The target is thioredoxin from an Armatimonadota bacterium.

Target sequence: MAVPKNPQSRVTAVKNISSSAKSVKKTKPAAQAKLPKLVDLGAEKCMPCKMMVPVLEELRKEYKGKLEVVFIDVWKDRDAGEKYKIRAIPTQIFYDKNGKELARHEGYIPKEDIIKIFKEKGVEL

Starting antibody Fv, numbered sequentially along each chain: VH: QVQLVESGAEVKKPGSSVKVSCKASGGSFSSFLFSWVRQAPGQGPEWMGGIYPKSGTAKYAPKFQGRVTITADDFAGTVYMELSSLRSEDTAMYYCAKIDLGEDYIIIDVWGKGTTVTVSS VL: QSVLTQPPSVSAAPGQKVTISCSGSSSNIDRFGASWYQQLPGTAPKLLIYDDNKRPSGIPDRFSGSKSGTSATLGITGLQTGDEADYYCGTYDTSKVSQWVFGGGTKLTVL

A model of the two together, with the target as the first chain:
Amino acid sequence: MAVPKNPQSRVTAVKNISSSAKSVKKTKPAAQAKLPKLVDLGAEKCMPCKMMVPVLEELRKEYKGKLEVVFIDVWKDRDAGEKYKIRAIPTQIFYDKNGKELARHEGYIPKEDIIKIFKEKGVEL
Amino acid sequence: QVQLVESGAEVKKPGSSVKVSCKASGGSFSSFLFSWVRQAPGQGPEWMGGIYPKSGTAKYAPKFQGRVTITADDFAGTVYMELSSLRSEDTAMYYCAKIDLGEDYIIIDVWGKGTTVTVSS
Amino acid sequence: QSVLTQPPSVSAAPGQKVTISCSGSSSNIDRFGASWYQQLPGTAPKLLIYDDNKRPSGIPDRFSGSKSGTSATLGITGLQTGDEADYYCGTYDTSKVSQWVFGGGTKLTVL
Repeated sequence: MAVPKNPQSRVTAVKNISSSAKSVKKTKPAAQAKLPKLVDLGAEKCMPCKMMVPVLEELRKEYKGKLEVVFIDVWKDRDAGEKYKIRAIPTQIFYDKNGKELARHEGYIPKEDIIKIFKEKGVEL
Repeated sequence: QVQLVESGAEVKKPGSSVKVSCKASGGSFSSFLFSWVRQAPGQGPEWMGGIYPKSGTAKYAPKFQGRVTITADDFAGTVYMELSSLRSEDTAMYYCAKIDLGEDYIIIDVWGKGTTVTVSS
Repeated sequence: QSVLTQPPSVSAAPGQKVTISCSGSSSNIDRFGASWYQQLPGTAPKLLIYDDNKRPSGIPDRFSGSKSGTSATLGITGLQTGDEADYYCGTYDTSKVSQWVFGGGTKLTVL
């Protein structure tokens, strides 16, 4: 499946994959983490996905306690593509501390641009 | 087809700065990933840094961090590299280059012809 | 010193075969593969091999590439005097900061 290409990167196309309710807390009873969250949906072998690995590692180190960083391998969690309604990998989804989706990005994205997107959406990290 | 053309050769004194430009044509400038690569006489190429013009975000090789600034002007379709505190060791050919990030590869697919910066007193 | 290690020179007669090695690590070649660049005297480097073993349009099939773990190899058969050049491997590296890296180069002489 062909997907739009990010100018910084060319992303690997995957079919939309059925979502798994198991990987996302759906409601209500317990408040989740009080941190904004970045979810990167990708795979081991896609080149832009490999380039995201050090970006996520740096974010985890630099923003420990300030940002939750989650990676989902869409080939191992085959419902994730449909659940998150992604068209391409890697895809980053930006959430505020209350779980509200703020933005999405397809393809490789540098750490500095991730921080910038959070700031533009009112989340100062 | 993408073409990259660097500004003309420069002769500089030690301690000064140089700013080299690279005009890109034949594609969507803001969608490209650009690099600057230098090559001193008799030596191999050395990556200095790169930029994504759409966001203006630049990255630098550790050796050049603090001395090099890479910027882009989307309107002019031009990438710039400024190297400060020049030394004789900075005498080299400077190349503008385009990175192609494919599904299964990352490469430099287009090189400019290069421009010489000579640092002499 | 280069992150990617290449022999400084190789030589062979016209019509023969050479190989040029490029030794890297798990933070570069193993993860990101390798590409090869040919630099003829007085010219800019030119992409010769990408994605370990693929040729851009216009590169003859006597140029080949391969990868095994942390190492890449460029093969050239049917050597011609016009193949005399410097050859560089290149890849992405994440051992410290993410950056592009090149080997120190291999000078090919056709005798």

All structures and effects here came from computational prediction, and none was measured.

The first variant combined H:Y52R, H:S55D, L:R31K and L:S98R (H: marks the heavy chain, L: the light chain, and residues without a prefix belong to the target). In CDR-H2, H:Y52 had packed against Q8, while H:S55 had hydrogen-bonded to D113 and made a backbone hydrogen bond with K116. L:R31 in CDR-L1 had rested on K50 with a backbone hydrogen bond, and L:S98 in CDR-L3 had only grazed P54. The variant's predicted affinity for the target decreased sharply, and it could not be placed reliably on the target. An aspartate beside D113 may have been repelled, but with simultaneous edits that is only a guess.

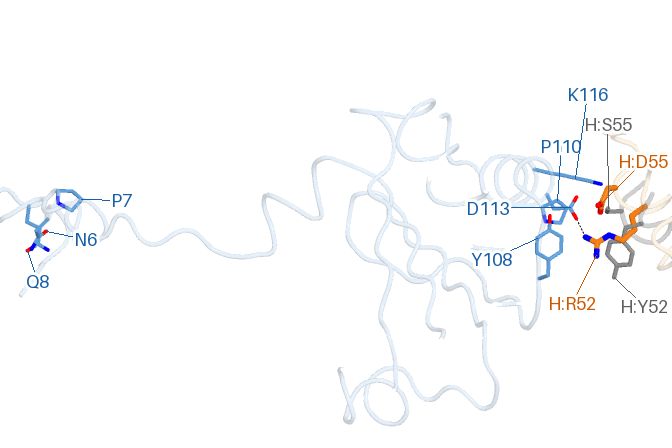
H:Y52R and H:S55D near target Q8, D113 and K116, with old side chains in gray, new ones in orange and target residues in blue. Dashes in these pictures mark polar contacts in a single prediction; the discussion ignores those that don't recur across predictions.

H:F32Y added a hydroxyl to a CDR-H1 ring that had only brushed P7. With this edit, engagement with the target was predicted to be preserved. The tyrosine made no lasting contact, so the hydroxyl probably had little to gain or disturb. The parent sequence, meaning the best design so far, stayed the same.

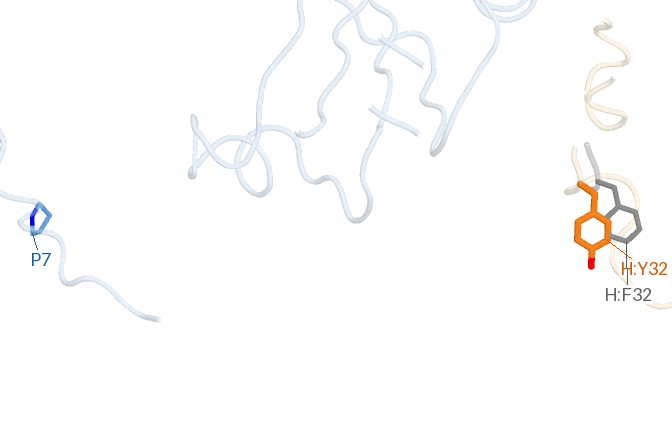
H:F32Y beside target P7.

H:E103F and H:D104T changed neighboring acidic residues in CDR-H3. H:E103 had packed against T12 and shared a backbone-to-backbone hydrogen bond with M47, while H:D104 had lightly touched K45 and M47. Under these edits, modelled binding was better, and the variant became the parent sequence.

H:F103 kept the backbone bond and packed against C46 and I89, whereas H:T104 just grazed M47. The pose shifted, with H:T57 gaining contact with E112 and H:S55 losing its backbone bond to K116. An aromatic ring plausibly suited that nonpolar patch better than a carboxylate, although neither edit was tested alone.

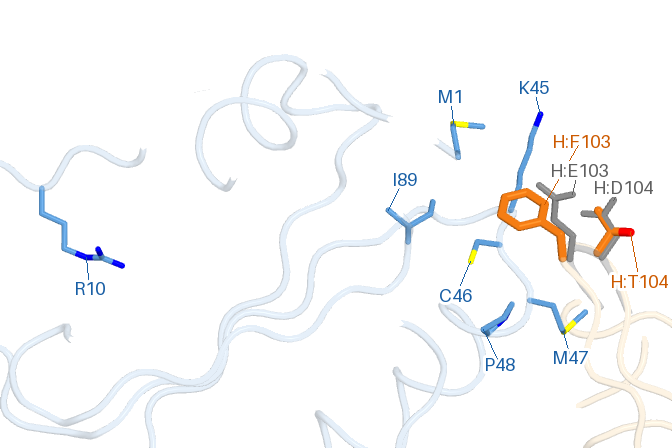
H:E103F and H:D104T with target K45, C46, M47 and I89.

The next variant paired H:Y105D in CDR-H3 with L:A34V in CDR-L1. H:Y105 had been in slight contact with M47, and L:A34 had no regular partner on the target. This binder was predicted to underperform the parent sequence by a wide margin, and it had no dependable pose. A charge beside the methionine could have been costly, or the bulkier valine could have crowded the antibody's own loops. The original contacts were too sparse to explain the result.

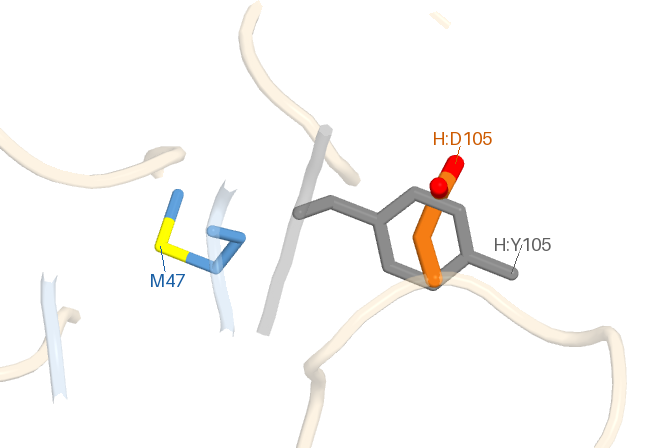
H:Y105D near target M47, with the variant overlaid on the earlier design's pose.

H:S55W replaced the small CDR-H2 serine that hydrogen-bonded to D113 with the largest aromatic side chain. With this edit, the modelled association seemed to hold. The binder moved, and the tryptophan packed against target V11, H105, I109, D113 and I117. The new packing may simply have offset the lost hydrogen bond, a reminder that more contact need not mean a better design. The edit was not kept.

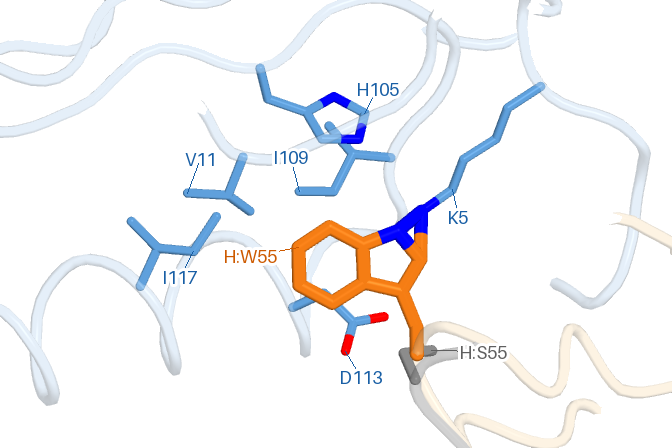
H:S55W among target V11, H105, I109, D113 and I117, with the old binder overlaid on the new pose.

H:Y52L swapped an aromatic ring for a branched aliphatic side chain at a position that, in this parent sequence, only skimmed D113. After the edit, the binder was expected to bind as before. The leucine had no consistent target contact, which suggested that position 52 contributed little in this pose. The tyrosine stayed.

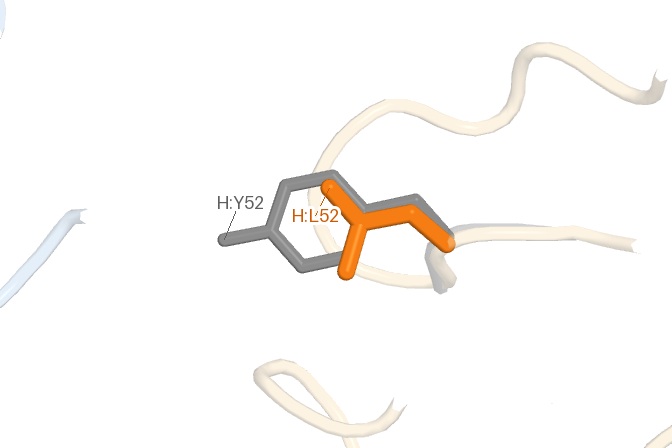
H:Y52L with the old binder overlaid on the new pose and no target residue close enough to draw.

H:T104L put a larger, fully nonpolar residue in place of the CDR-H3 threonine that grazed M47. The variant's computed affinity fell steeply. The leucine made only glancing contact with K45 and M47, so the contacts did not explain the drop. Perhaps the loop needed a short polar residue here to keep its shape, which would fit both aspartate and threonine being tolerated.

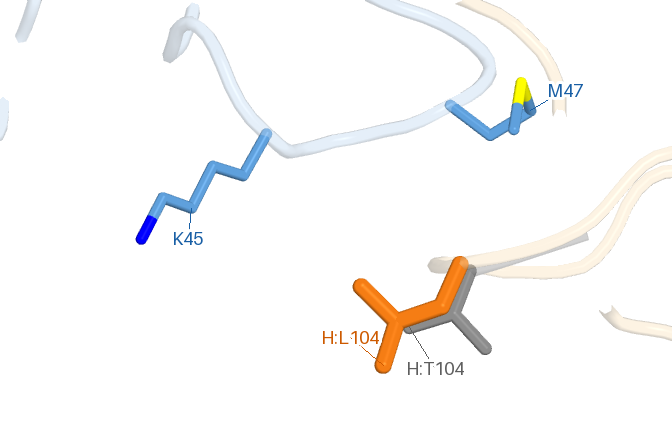
H:T104L near target K45 and M47.

Another variant carried H:K59Y, L:F32Y, L:Y92I and L:T94S. H:K59 in CDR-H2 had formed a salt bridge with E112, and L:F32 in CDR-L1 had packed against M47 and K50. In CDR-L3, L:Y92 had lain against M51 and L:T94 against P54. With these edits, engagement was predicted to be severely impaired, so none was kept.

In the shifted pose, H:Y59 and L:I92 had no stable target contacts, and H:T57 came off P110. L:Y32 still covered M47 and K50 and also reached M51, while L:S94 remained on P54. Losing both the salt bridge and the aromatic packing at L:Y92 was a plausible cause, though their shares could not be separated.

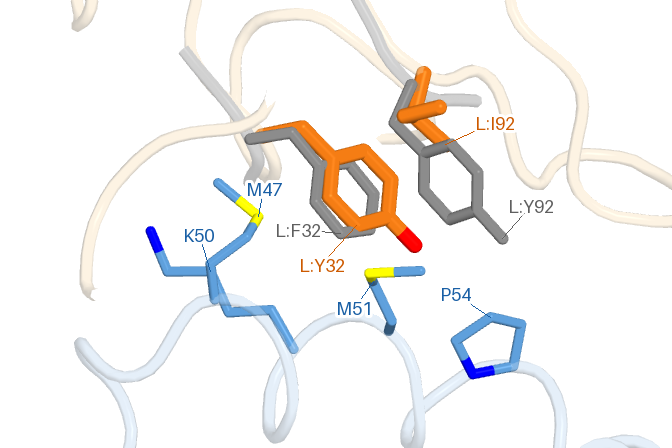
L:F32Y and L:Y92I with target M47, K50, M51 and P54, the old binder overlaid on the new pose.

H:S55Q, H:T57V, H:Y105E and L:F32Y were then tried together. H:S55 and H:T57 had both hydrogen-bonded to D113, with H:T57 also packing against P110 and E112. H:Y105 had brushed M47, and L:F32 had rested on M47 and K50. Under these edits, predicted binding was much worse, and no credible pose emerged. Valine lacks the hydroxyl that threonine can offer D113, and glutamate again put a charge near M47. Either could have contributed, as could the other edits.

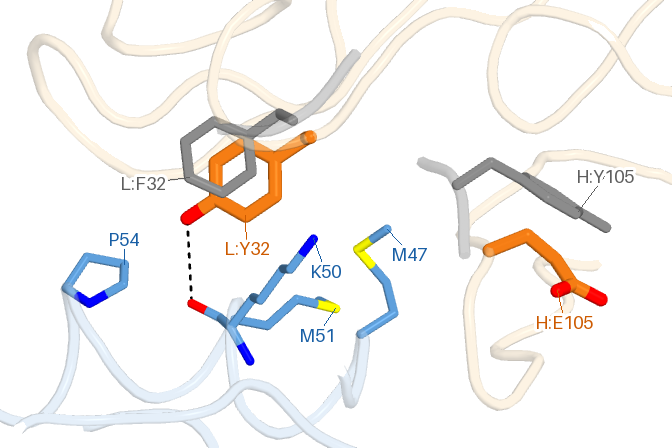
L:F32Y and H:Y105E with target M47, K50, M51 and P54.

H:I107G removed the side chain of a CDR-H3 residue that had no steady contact with the target. This binder outperformed the parent sequence in the prediction and took its place.

The glycine had no steady contact either, but the pose changed. H:Y52 now packed against Y108 and P110, and H:S55 regained its backbone bond to K116. In exchange, H:T57 lost its packing on P110 and E112, and H:L101 lost M47. The benefit was presumably indirect, with less bulk or more backbone freedom letting CDR-H3 settle differently.

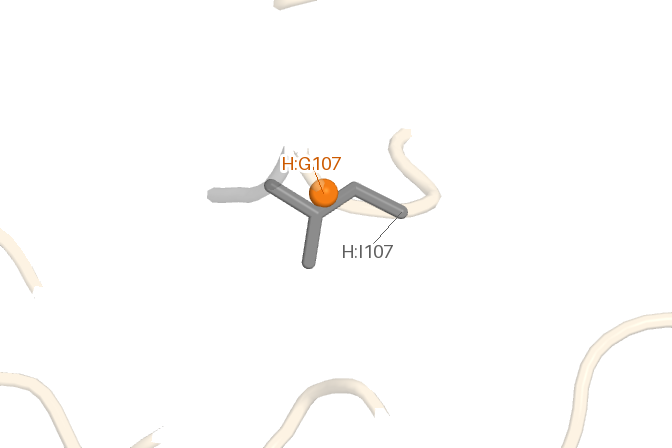
H:I107G with the old binder overlaid on the new pose and no target residue near enough to show.

H:S31H and L:Y92W each enlarged a side chain. H:S31 in CDR-H1 had just reached E106, while L:Y92 had packed against both M47 and M51. With this pair, the modelled association seemed to deteriorate badly, leaving no trustworthy pose. Tryptophan may have been too large for the space against the methionines, but the histidine could not be ruled out.

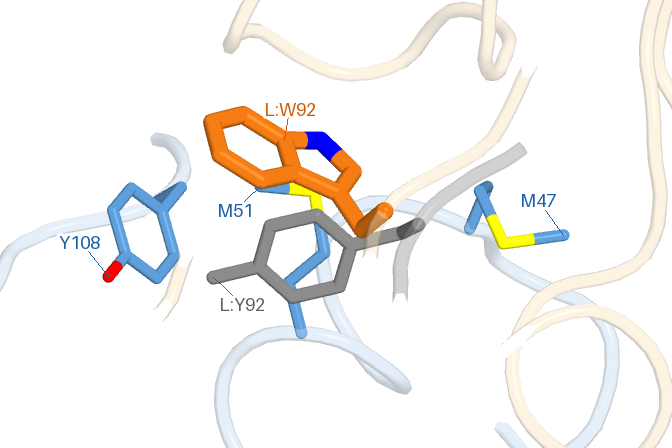
L:Y92W with target M47, M51 and Y108.

The next set was H:Y52F, H:Y105H, L:R31Y and L:S98Y. In the parent sequence, H:Y52 packed against Y108 and P110, H:Y105 lay against M47 and P48, and L:R31 formed a salt bridge with E57. L:S98 had no persistent contact. After these edits, the binder was expected to bind far more loosely, and its position on the target was uncertain. The variant gave up the arginine's charge and put a smaller, more polar ring on a nonpolar patch, but no single cause could be assigned.

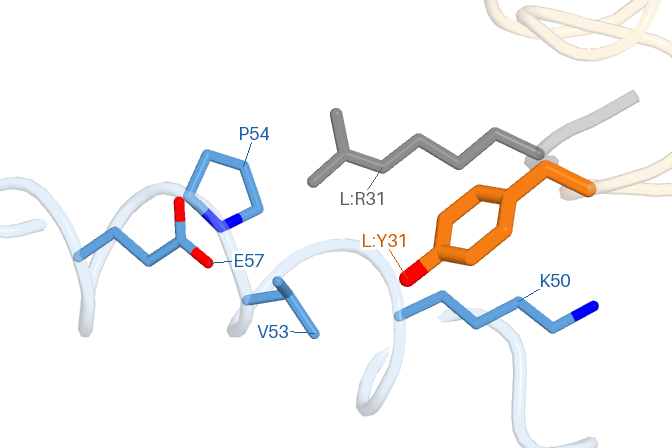
L:R31Y near target K50, V53, P54 and E57.

H:Y52F was then tested alone, removing just the hydroxyl from the ring that sat on Y108 and P110. The variant's predicted affinity was maintained. Phenylalanine kept the same packing, and H:T57 regained P110. The hydroxyl therefore looked dispensable, and this edit alone was unlikely to explain the previous variant's drop. The parent sequence was unchanged.

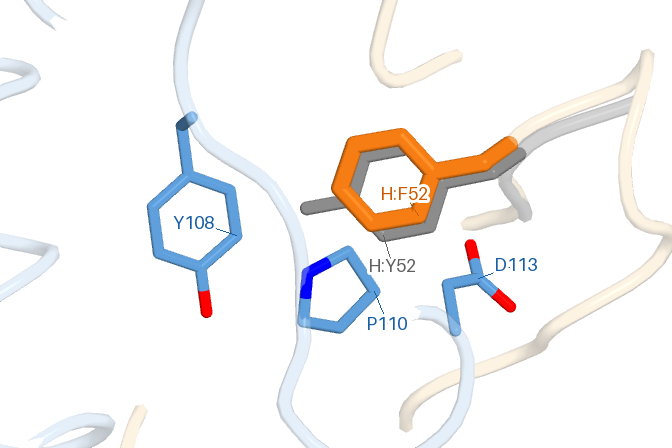
H:Y52F with target Y108, P110 and D113.

H:Y52F appeared again alongside H:F32Y, H:I99T and H:T104D, the last of which restored the starting aspartate. Of the old residues, only H:Y52 had steady target contacts, with Y108 and P110. With these edits, engagement was predicted to be enhanced, and all were carried into the parent sequence.

H:F52 kept its packing and H:T57 picked up P110, just as with H:Y52F alone, while the other edited residues still had no steady contacts. The interface thus did not explain the gain. H:Y52F had been neutral by itself, as had H:F32Y in an earlier background, so the CDR-H3 edits or the combination may have helped by tuning loop shape.

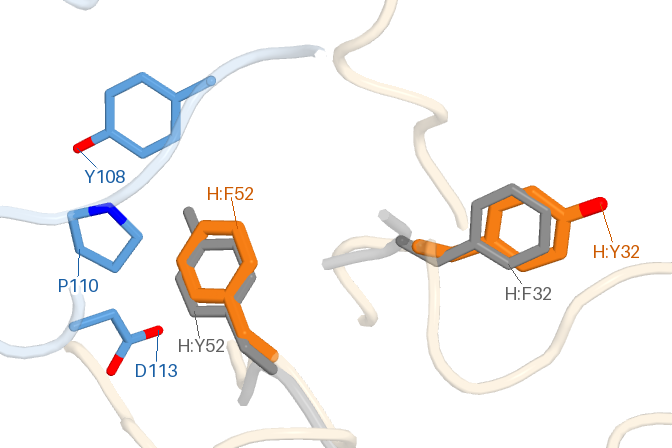
H:Y52F and H:F32Y with target Y108, P110 and D113.

L:R31T shortened and neutralized a CDR-L1 arginine that by now only skimmed K50, V53, P54 and E57. Under this edit, computed binding was essentially unaffected. The threonine made a backbone hydrogen bond with K50, and the long charged side chain apparently added little in this background. The edit was not adopted.

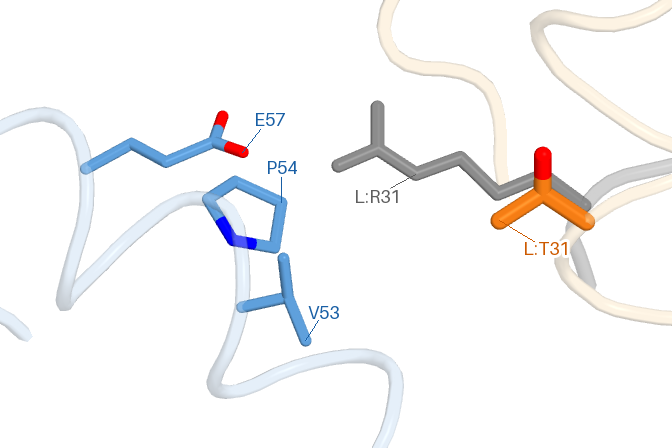
L:R31T near target V53, P54 and E57.

H:L101V trimmed a CDR-H3 leucine that had packed against M51 and Y108 and shared a backbone-to-backbone hydrogen bond with Y108. This binder was predicted to underperform the parent sequence. Valine kept the backbone bond and the packing on Y108 but no longer reached M51, so leucine's extra length probably mattered. The leucine was retained.

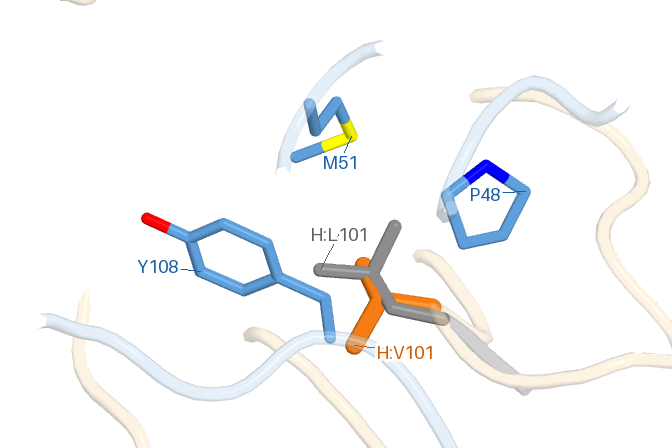
H:L101V with target P48, M51 and Y108.

The best design overall differed from the start by H:F32Y, H:Y52F, H:I99T, H:E103F and H:I107G. It was predicted to bind far better than the starting antibody, with a confidently modelled interface.

Final sequence: VH: QVQLVESGAEVKKPGSSVKVSCKASGGSFSSYLFSWVRQAPGQGPEWMGGIFPKSGTAKYAPKFQGRVTITADDFAGTVYMELSSLRSEDTAMYYCAKTDLGFDYIGIDVWGKGTTVTVSS VL: QSVLTQPPSVSAAPGQKVTISCSGSSSNIDRFGASWYQQLPGTAPKLLIYDDNKRPSGIPDRFSGSKSGTSATLGITGLQTGDEADYYCGTYDTSKVSQWVFGGGTKLTVL

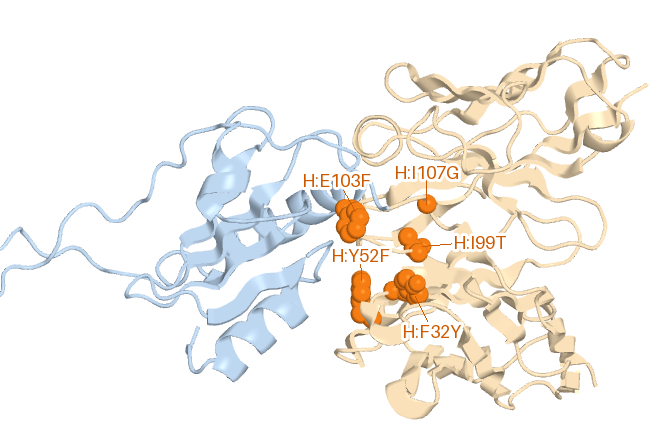
The whole final complex, with the target in pale blue, the binder in pale orange and side chains that differ from the start as orange spheres.

For this target, the predictions favored nonpolar and aromatic cover over M47, P48 and M51. In the final model, H:Y105 lay on M47 and P48, L:F32 on M47 and K50, and L:Y92 and L:W100 on both methionines, with L:T94 nearby on P54. H:L101 spanned M51 and Y108 while pairing its backbone with Y108, and leucine was preferred over valine there. H:F103 ended up against A88. At H:52, either phenylalanine or tyrosine suited Y108 and P110.

Along the helix bearing E112, D113 and K116, the favored designs offered polar partners: H:K59 for the salt bridge with E112, and the small hydroxyl-bearing H:S55 and H:T57 for hydrogen bonds to D113 and K116. Away from direct contact, the predictions favored glycine at H:107 and a short polar residue at H:104.

The clearest things to avoid were leucine at H:104 and valine at H:101. Variants that replaced H:Y105, L:Y92, L:F32, H:T57 or H:K59 also fared much worse in the predictions, but each carried other edits, so those positions call for caution without being shown to be essential.